# Side-chain changes in a minibinder against a Mut7-C RNase domain protein

The starting design was an 88-residue minibinder that laid its second and third helices, and the loop between them, against a Mut7-C RNase domain-containing protein from Methanomassiliicoccales. Every structure and outcome here was predicted, and none was measured.

Target sequence, possibly one domain of the protein: MRSAPRFLADEMLGSLARWLRMMGYDTAYARDVTDAEVLRRARAEGRTVLTRDHQLAKRAGEQGLLVESDDLEDQLIQVSTTLGLSFEESYTRCTICNGELRNATLEEGARAPPRVRESQERLYVCQECGQLYWRGSHWSRIVERLERMLELRCGSSPR

Starting binder sequence: QTAAEAFDAEVARMSPLERFQTASFLMGEASMQILEAGSDELREQAEELERLQRQMKSLREKFEANGGLTEEEQAELRQILREVYAMQ

Predicted complex (target, then binder):
């Protein structure tokens, strides 16, 4: 089975990186580093470089993807179409730190504030930073928006 | 009293566990708000949130290991709460 693509997003693509993590893709975010370091890391870790910089994309060669639009939805459509990405909620990663999520324990769920407790069966914790996630109204709107974007892309049918 | 001052007063009455719970909720709200906004202009907020999350994780580990927090650690947790509240 082919492993899922892994990404290294440059400084200009923070929002794209967070949305790719939401989709379940390991997406590193580079800031305050040289292009040479970006390329070195991408090669060492087997990551596709996402950038709006034409020269960096050219230098990355087969590991580079030039992100053509400055609009987030267009960016997600381009990357998803080019690489055949899909979305499944069970694989969502921490959108802030890129860590893997786990199900919250019963004790962790019981400690949630009242309005969060109704979603406690879908409560997740980032294994790296401890960030709590739940399937509330924000989550639902994000999932609907993401599913809508993936339905619009050409050449993909992740149903 | 301002909303921020009212929040500080509320936090002062919380136990350490209640503070961790409140911070976790506010950070979760903030992370989803940042994602939903979809703006690269929120990069600094996202980075600050990550820093705060890691600091809180460290404090949580100390709390669990030691059965409590020192006065300095309690002050750190209250500051985290003020900072994440300000993100709302």
């Amino acid at each position: 089975m082919r492993s899922a693509p892994r990404f290294l997003a440059d400084e200009m693509l923070g929002s794209l990186a967070r949305w790719l993590r939401m989709m379940g893709y390991d997406t590193a975010y580079a800031r305050d580093v040289t292009d040479a370091e970006v390329l070195r890391r991408a090669r060492a870790e087997g990551r596709t470089v996402l950038t709006r910089d034409h020269q960096l994309a050219k230098r990355a060669g087969e590991q580079g993807l030039l992100v053509e639009s400055d609009d987030l939805e267009d960016q997600l459509i381009q990357v998803s179409t080019t690489l055949g990405l899909s979305f499944e909620e069970s694989y969502t990663r921490c959108t802030i730190c890129n860590g893997e999520l786990r199900n919250a324990t019963l004790e962790e769920g019981a400690r949630a504030p009242p309005r969060v407790r109704e979603s406690q069966e879908r409560l997740y914790v980032c294994q790296e930073c401890g960030q709590l996630y739940w399937r509330g109204s924000h989550w639902s709107r994000i999932v609907e928006r993401l599913e809508r974007m993936l339905e619009l892309r050409c050449g993909s049918s992740p149903r | 009293q301002t909303a921020a001052e009212a929040f500080d007063a509320e936090v002062a009455r919380m136990s350490p566990l209640e503070r961790f719970q409140t911070a976790s909720f506010l950070m979760g709200e903030a992370s989803m708000q940042i994602l939903e906004a979809g703006s690269d202009e929120l990069r600094e907020q996202a980075e600050e949130l990550e820093r705060l999350q890691r600091q809180m994780k460290s404090l949580r580990e100390k709390f669990e290991a030691n059965g409590g927090l020192t006065e300095e650690e309690q002050a750190e947790l209250r500051q985290i709460l003020r900072e994440v509240y300000a993100m709302q």

On binder helix 2, Phe25 rested against target Pro113, Val116 and Trp134, while Leu35 nestled among target Arg18, Trp19, Met22 and Ile142. On helix 3, Glu47 paired with target Arg31, and Leu49, Glu50 and Gln53 covered a target patch formed by Ile96, Cys97, Cys129 and Gln131.

All changes were made in the binder. Each candidate was built on and compared with the baseline, the best design up to that point.

## 1. Gly38 to Tyr and Gln53 to Phe

This candidate was a poorer predicted binder than the starting design, which remained the baseline. In the loop, Gly38 had made a backbone hydrogen bond to target Ser15; Tyr38 instead reached target Trp19, Leu72, Glu73 and Arg145. Phe53 gave up a hydrogen bond to target Gln131 and settled against Ile96, which binder Leu49 and Glu50 no longer touched. The new contacts may have been worth less than those they replaced.

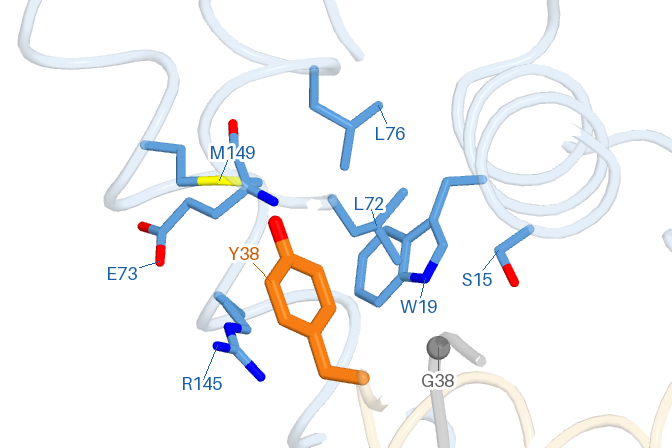
Gly38 to Tyr near target Ser15, Trp19, Leu72 and Glu73, with the old residue gray, the new one orange and target residues blue. These views use one predicted model apiece and draw its polar contacts as dashes; the text follows the consensus of the predictions, so the two can differ.

## 2. Phe25 to Tyr and Glu36 to Asn

The modelled interface deteriorated. Tyr25 traded contact with target Val116 for a hydrogen bond to Arg115. Further along helix 2, the neutral Asn36 lost the glutamate's salt bridge to target Arg141 and its hydrogen bond to His138. Removing a negative charge beside basic residues was a plausible cost, though either change could have been responsible.

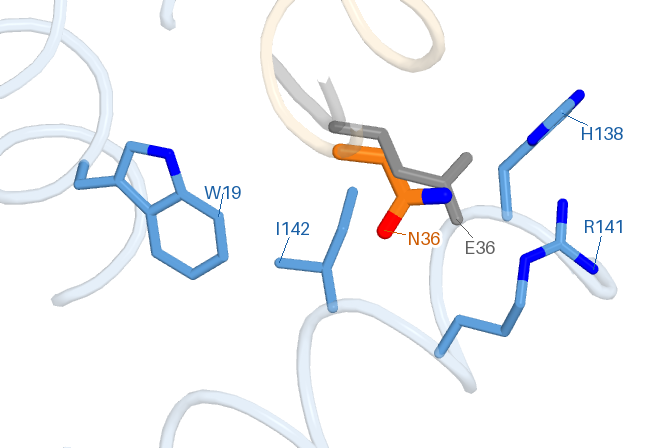
Glu36 to Asn beside target His138, Arg141 and Ile142.

## 3. Met32 to Tyr and Glu36 to Asp

Together these changes were predicted to be harmless, but they brought no gain and were not kept. On helix 2, Met32 had touched target Tyr133 and His138, whereas Tyr32 touched His138 and Ile142. Asp36 formed its salt bridge with target Arg145 instead of Arg141, suggesting that either arginine could partner an acid here.

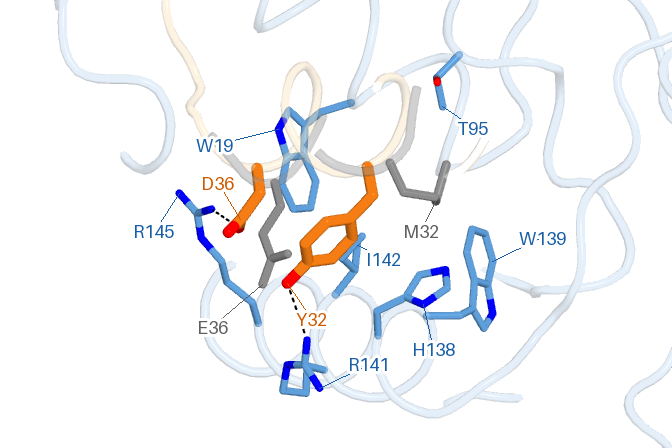
Met32 to Tyr and Glu36 to Asp, with target His138, Arg141, Ile142 and Arg145.

## 4. Leu17 to Ile and Glu36 to Asp

Predicted binding was about the same, and the baseline stood. Ile17, on helix 2, only grazed target Arg111, against which the leucine had rested. Asp36 this time preserved the glutamate's links to target His138 and Arg141, and binder Glu29 gained a salt bridge to target Arg115. Again, the shorter acid seemed adequate.

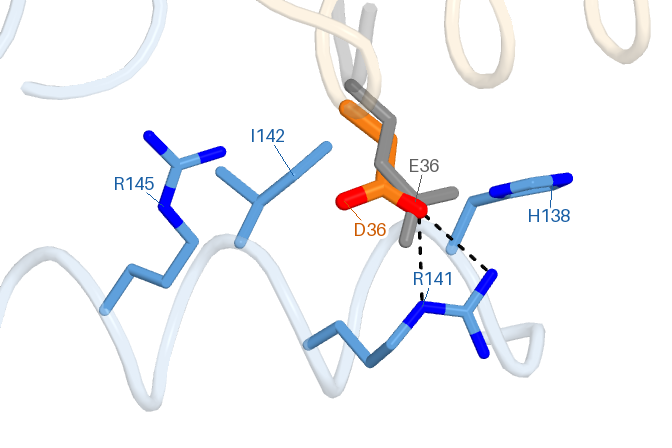
Glu36 to Asp among target His138, Arg141, Ile142 and Arg145.

## 5. Leu35 to Pro and Glu36 to Trp

The result was a large predicted loss. The binder could not be placed reliably, so its new contacts were unknown. Proline tends to disrupt helices and could have disturbed the fit against target Trp19 and Met22, while tryptophan removed the charge that had paired with target Arg141.

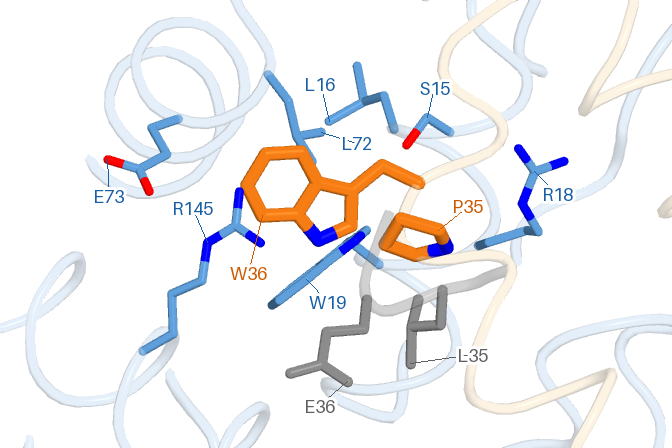
Leu35 to Pro and Glu36 to Trp, overlaid on the baseline pose near target Arg18, Trp19 and Arg145.

## 6. Leu35 to Arg and Glu36 to Gln

This pair was predicted to destabilize the complex severely. No trustworthy arrangement emerged. Arginine put a charge where leucine had occupied a largely nonpolar site, and both changes made the binder more positive near target Arg18 and Arg141, which may have been unfavorable.

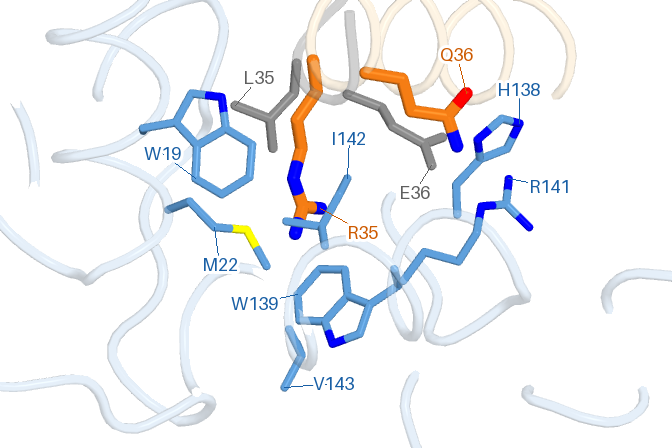
Leu35 to Arg and Glu36 to Gln, overlaid on the baseline pose near target Trp19, Met22, Arg141 and Ile142.

## 7. Ile34 to Ala and Leu49 to Met

These changes were predicted to be harmful. Ile34, on helix 2, had leaned on target Arg18, but alanine made no lasting contact. Met49 only brushed target Ile96, which the leucine had covered. Binder Glu47 gained a hydrogen bond to target Tyr29, apparently too little to offset the thinner packing.

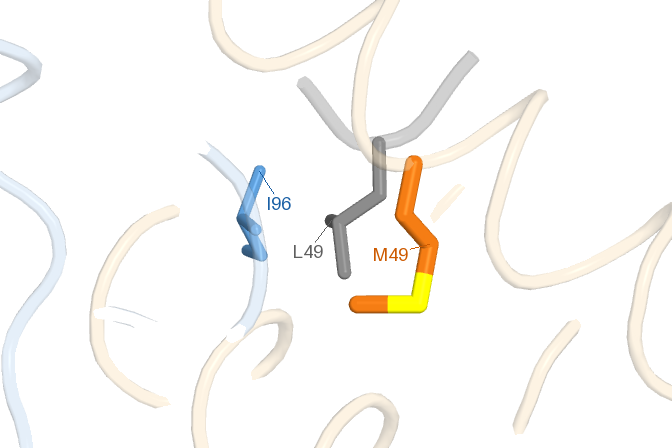
Leu49 to Met beside target Ile96.

## 8. Glu50 to Leu and Arg60 to Trp

The modelled interface improved, and this candidate became the baseline. Leu50 kept the glutamate's contacts with target Ile96 and Cys97 and added Cys129, probably suiting this uncharged patch better than an acid had. Further along helix 3, Arg60 had scarcely reached target Cys129 and Gly130, whereas Trp60 lay against target Arg111. Aromatic rings often pair well with arginine.

Binder Gln21 also gained contacts with target Ala110, Ala112 and Pro113, while binder Glu29 left target Trp134. The contributions of the two changes could not be separated.

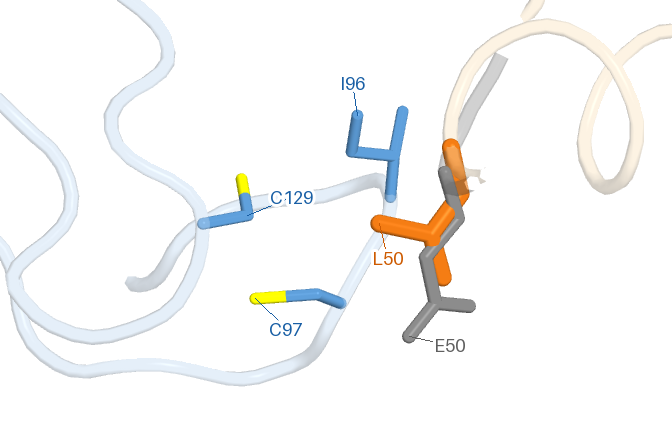
Glu50 to Leu beside target Ile96, Cys97 and Cys129.

## 9. Glu47 to Tyr and Leu49 to Glu

Against the new baseline, this was a far poorer predicted binder. Its position on the target was uncertain, leaving only the old contacts as clues. Tyrosine could not replace the salt bridge to target Arg31, and glutamate put a charge where leucine had met the nonpolar target Ile96.

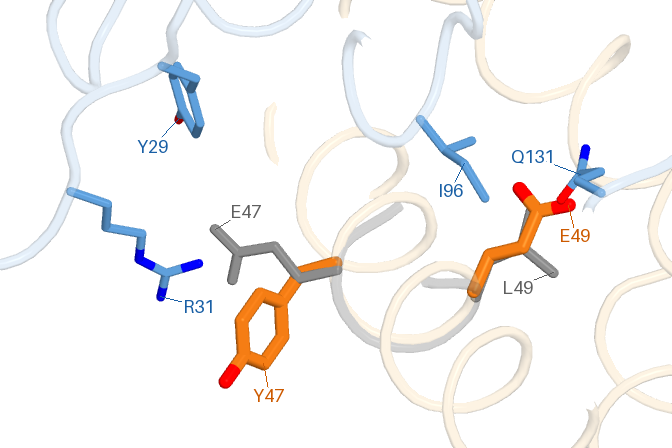
Glu47 to Tyr and Leu49 to Glu, overlaid on the baseline pose near target Tyr29, Arg31 and Ile96.

## 10. Met27 to Phe and Gln53 to Phe

The modelled interface deteriorated sharply, and no dependable binding geometry remained. In the baseline, Met27 on helix 2 had hydrogen-bonded through its backbone to target Gln131, which binder Gln53 also touched. Two rigid rings may have crowded that spot.

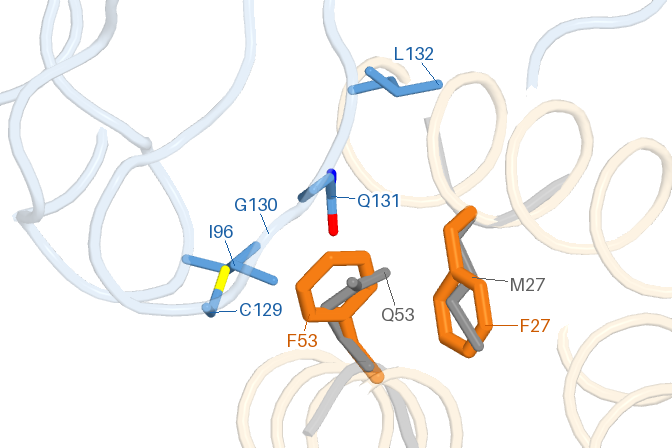
Met27 to Phe and Gln53 to Phe, overlaid on the baseline pose near target Cys129, Gly130 and Gln131.

## 11. Glu36 to Gln and Gln53 to Tyr

A large predicted loss followed, with no convincing placement of the binder. Gln36 lacked the charge for a salt bridge to target Arg141, and tyrosine was unlikely to reproduce the hydrogen bonds from Gln53 to the backbone of target Cys129 and Gly130. Weakening the hold of both helices at once may have been too much.

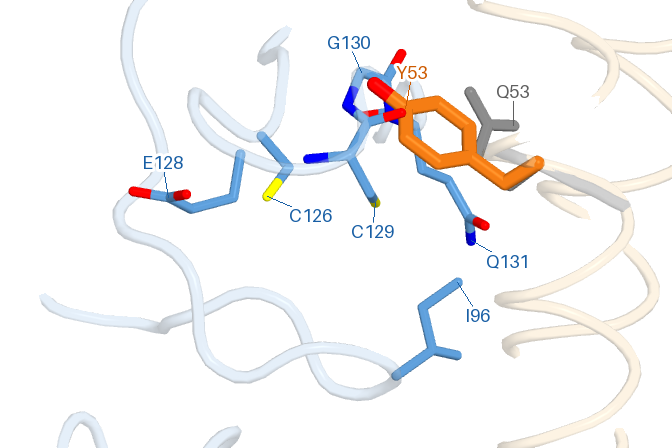
Gln53 to Tyr, overlaid on the baseline pose near target Ile96, Cys129, Gly130 and Gln131.

## 12. Glu29 to Leu and Leu35 to Trp

The combination was predicted to be very harmful. The model was too uncertain to supply new contacts. Leu29, on helix 2, could not keep the glutamate's hydrogen bond to target His138, and Trp35, although hydrophobic, may have been too large for the space among target Trp19, Met22 and Ile142.

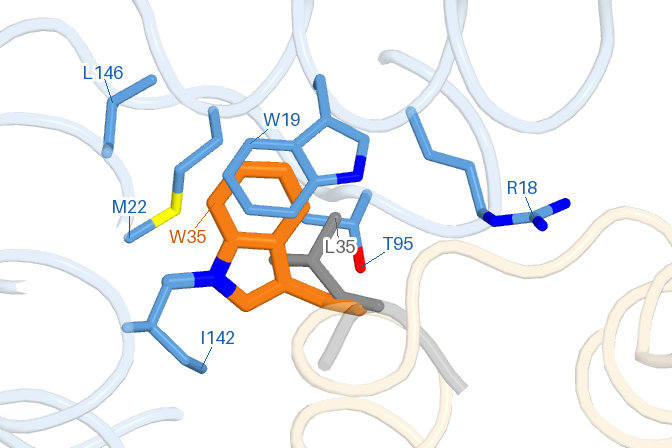
Leu35 to Trp among target Arg18, Trp19, Met22 and Ile142.

## 13. Glu47 to Asp and Gln53 to Phe

Predicted binding was essentially unchanged, so the baseline was retained. Asp47 kept the salt bridge to target Arg31. Phe53 lost the hydrogen bonds to the target backbone but still touched Cys129 and Gln131 and added Ile96, perhaps a fair exchange. This suggested that the losses in candidates 1 and 10 depended on the accompanying change or surroundings, rather than on Phe53 alone.

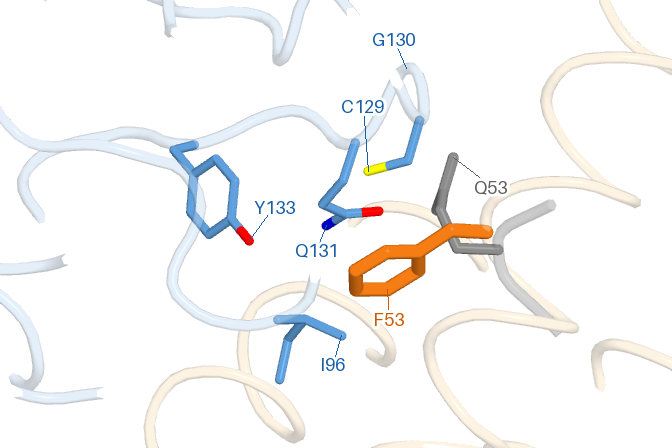
Gln53 to Phe beside target Ile96, Cys129, Gly130 and Gln131.

## 14. Leu35 to Phe and Glu47 to Arg

These changes were predicted to destabilize the complex greatly. The binder found no well-defined position. Phenylalanine may have fitted the leucine's site poorly, while Arg47 would have turned an attraction to target Arg31 into a repulsion.

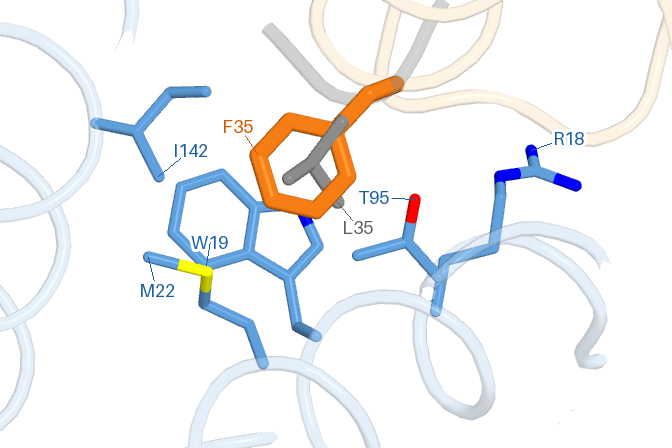
Leu35 to Phe among target Arg18, Trp19, Met22 and Ile142.

## 15. Leu35 to Gly and Glu44 to Leu

This candidate was a much poorer predicted binder and could not be positioned with confidence. Glu44, on helix 3, had made only marginal contact with target Arg31, so Gly35 was the likelier cause, though it was not tested alone. Glycine would leave the hydrophobic site empty and make the helix more flexible.

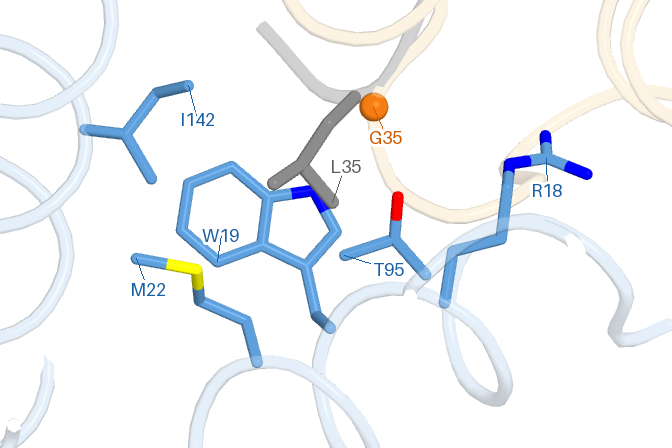
Leu35 to Gly, overlaid on the baseline pose near target Arg18, Trp19, Met22 and Ile142.

## 16. Gly28 to Tyr and Glu64 to Arg

The pair gave a predicted gain, and both changes joined Leu50 and Trp60 in the baseline. Gly28, on helix 2, had hardly touched the target. Tyr28 lay against target Tyr133, Trp134 and His138 and hydrogen-bonded to the Trp134 backbone, apparently filling unused space. On helix 3, Glu64 had sat near the like charge of target Glu107, and Arg64 made a salt bridge there instead.

Binder Ser24 also gained a hydrogen bond to the backbone of target Arg111, and binder Glu44 a salt bridge to target Arg31. Either change, or both, could have driven the gain.

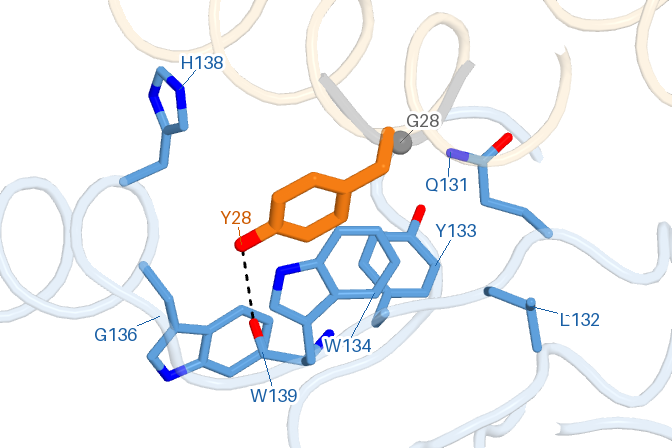
Gly28 to Tyr beside target Tyr133, Trp134 and His138.

## 17. Leu42 to Asp and Arg43 to Phe

The modelled interface neither improved nor deteriorated appreciably, and the changes were not carried forward. In the loop, Leu42 had made no steady contact, and Asp42 only skimmed target Arg18. On helix 3, Phe43 kept the arginine's packing against target Tyr29 and Arg31 and removed a like charge near Arg31, but lost a hydrogen bond to the Glu11 backbone. Binder Glu47 also lost its salt bridge to target Arg31, and binder Tyr28 its contact with target His138. Benefits and costs may have cancelled.

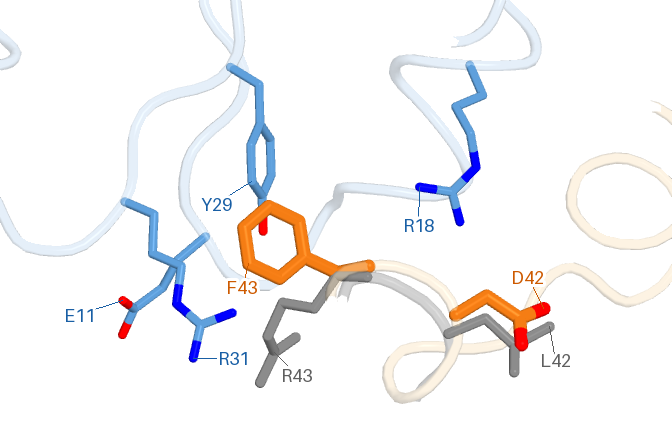
Leu42 to Asp and Arg43 to Phe, with target Glu11, Arg18, Tyr29 and Arg31.

## The final design and what this target wants

The best design was candidate 16, a far better predicted binder than the start, with a confidently modelled interface. It carried Gly28 to Tyr, Glu50 to Leu, Arg60 to Trp and Glu64 to Arg.

Final binder sequence: QTAAEAFDAEVARMSPLERFQTASFLMYEASMQILEAGSDELREQAEELLRLQRQMKSLWEKFRANGGLTEEEQAELRQILREVYAMQ

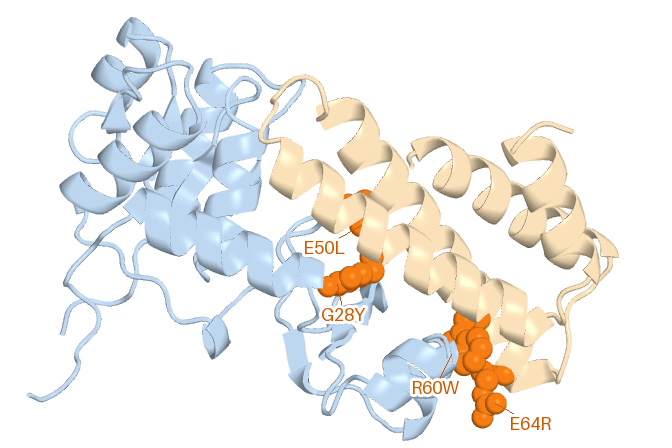
The whole final complex, with the target pale blue, the binder pale orange and the side chains that differ from the start as orange spheres.

Because changes came in pairs, preferences at single positions remained inferences. On binder helix 2, the predictions favored leucine at 35, against target Trp19, Met22 and Ile142; every candidate that replaced it suffered a large predicted loss. They also favored an acid of either length at 36 near target Arg141 and Arg145, aromatic rings at 25 and 28 around target Trp134, and isoleucine over alanine at 34 against target Arg18.

On helix 3, they favored an acid at 47 facing target Arg31, leucines at 49 and 50 over target Ile96, tryptophan at 60 against target Arg111, and a positive charge at 64 opposite target Glu107. Glutamine at 53 hydrogen-bonded to the target backbone, and aromatic replacements brought no predicted gain.

The predictions argued against shrinking, enlarging or charging Leu35, neutralizing the acids at 36 and 47, placing charge over target Ile96, and putting bulky rings at both 27 and 53.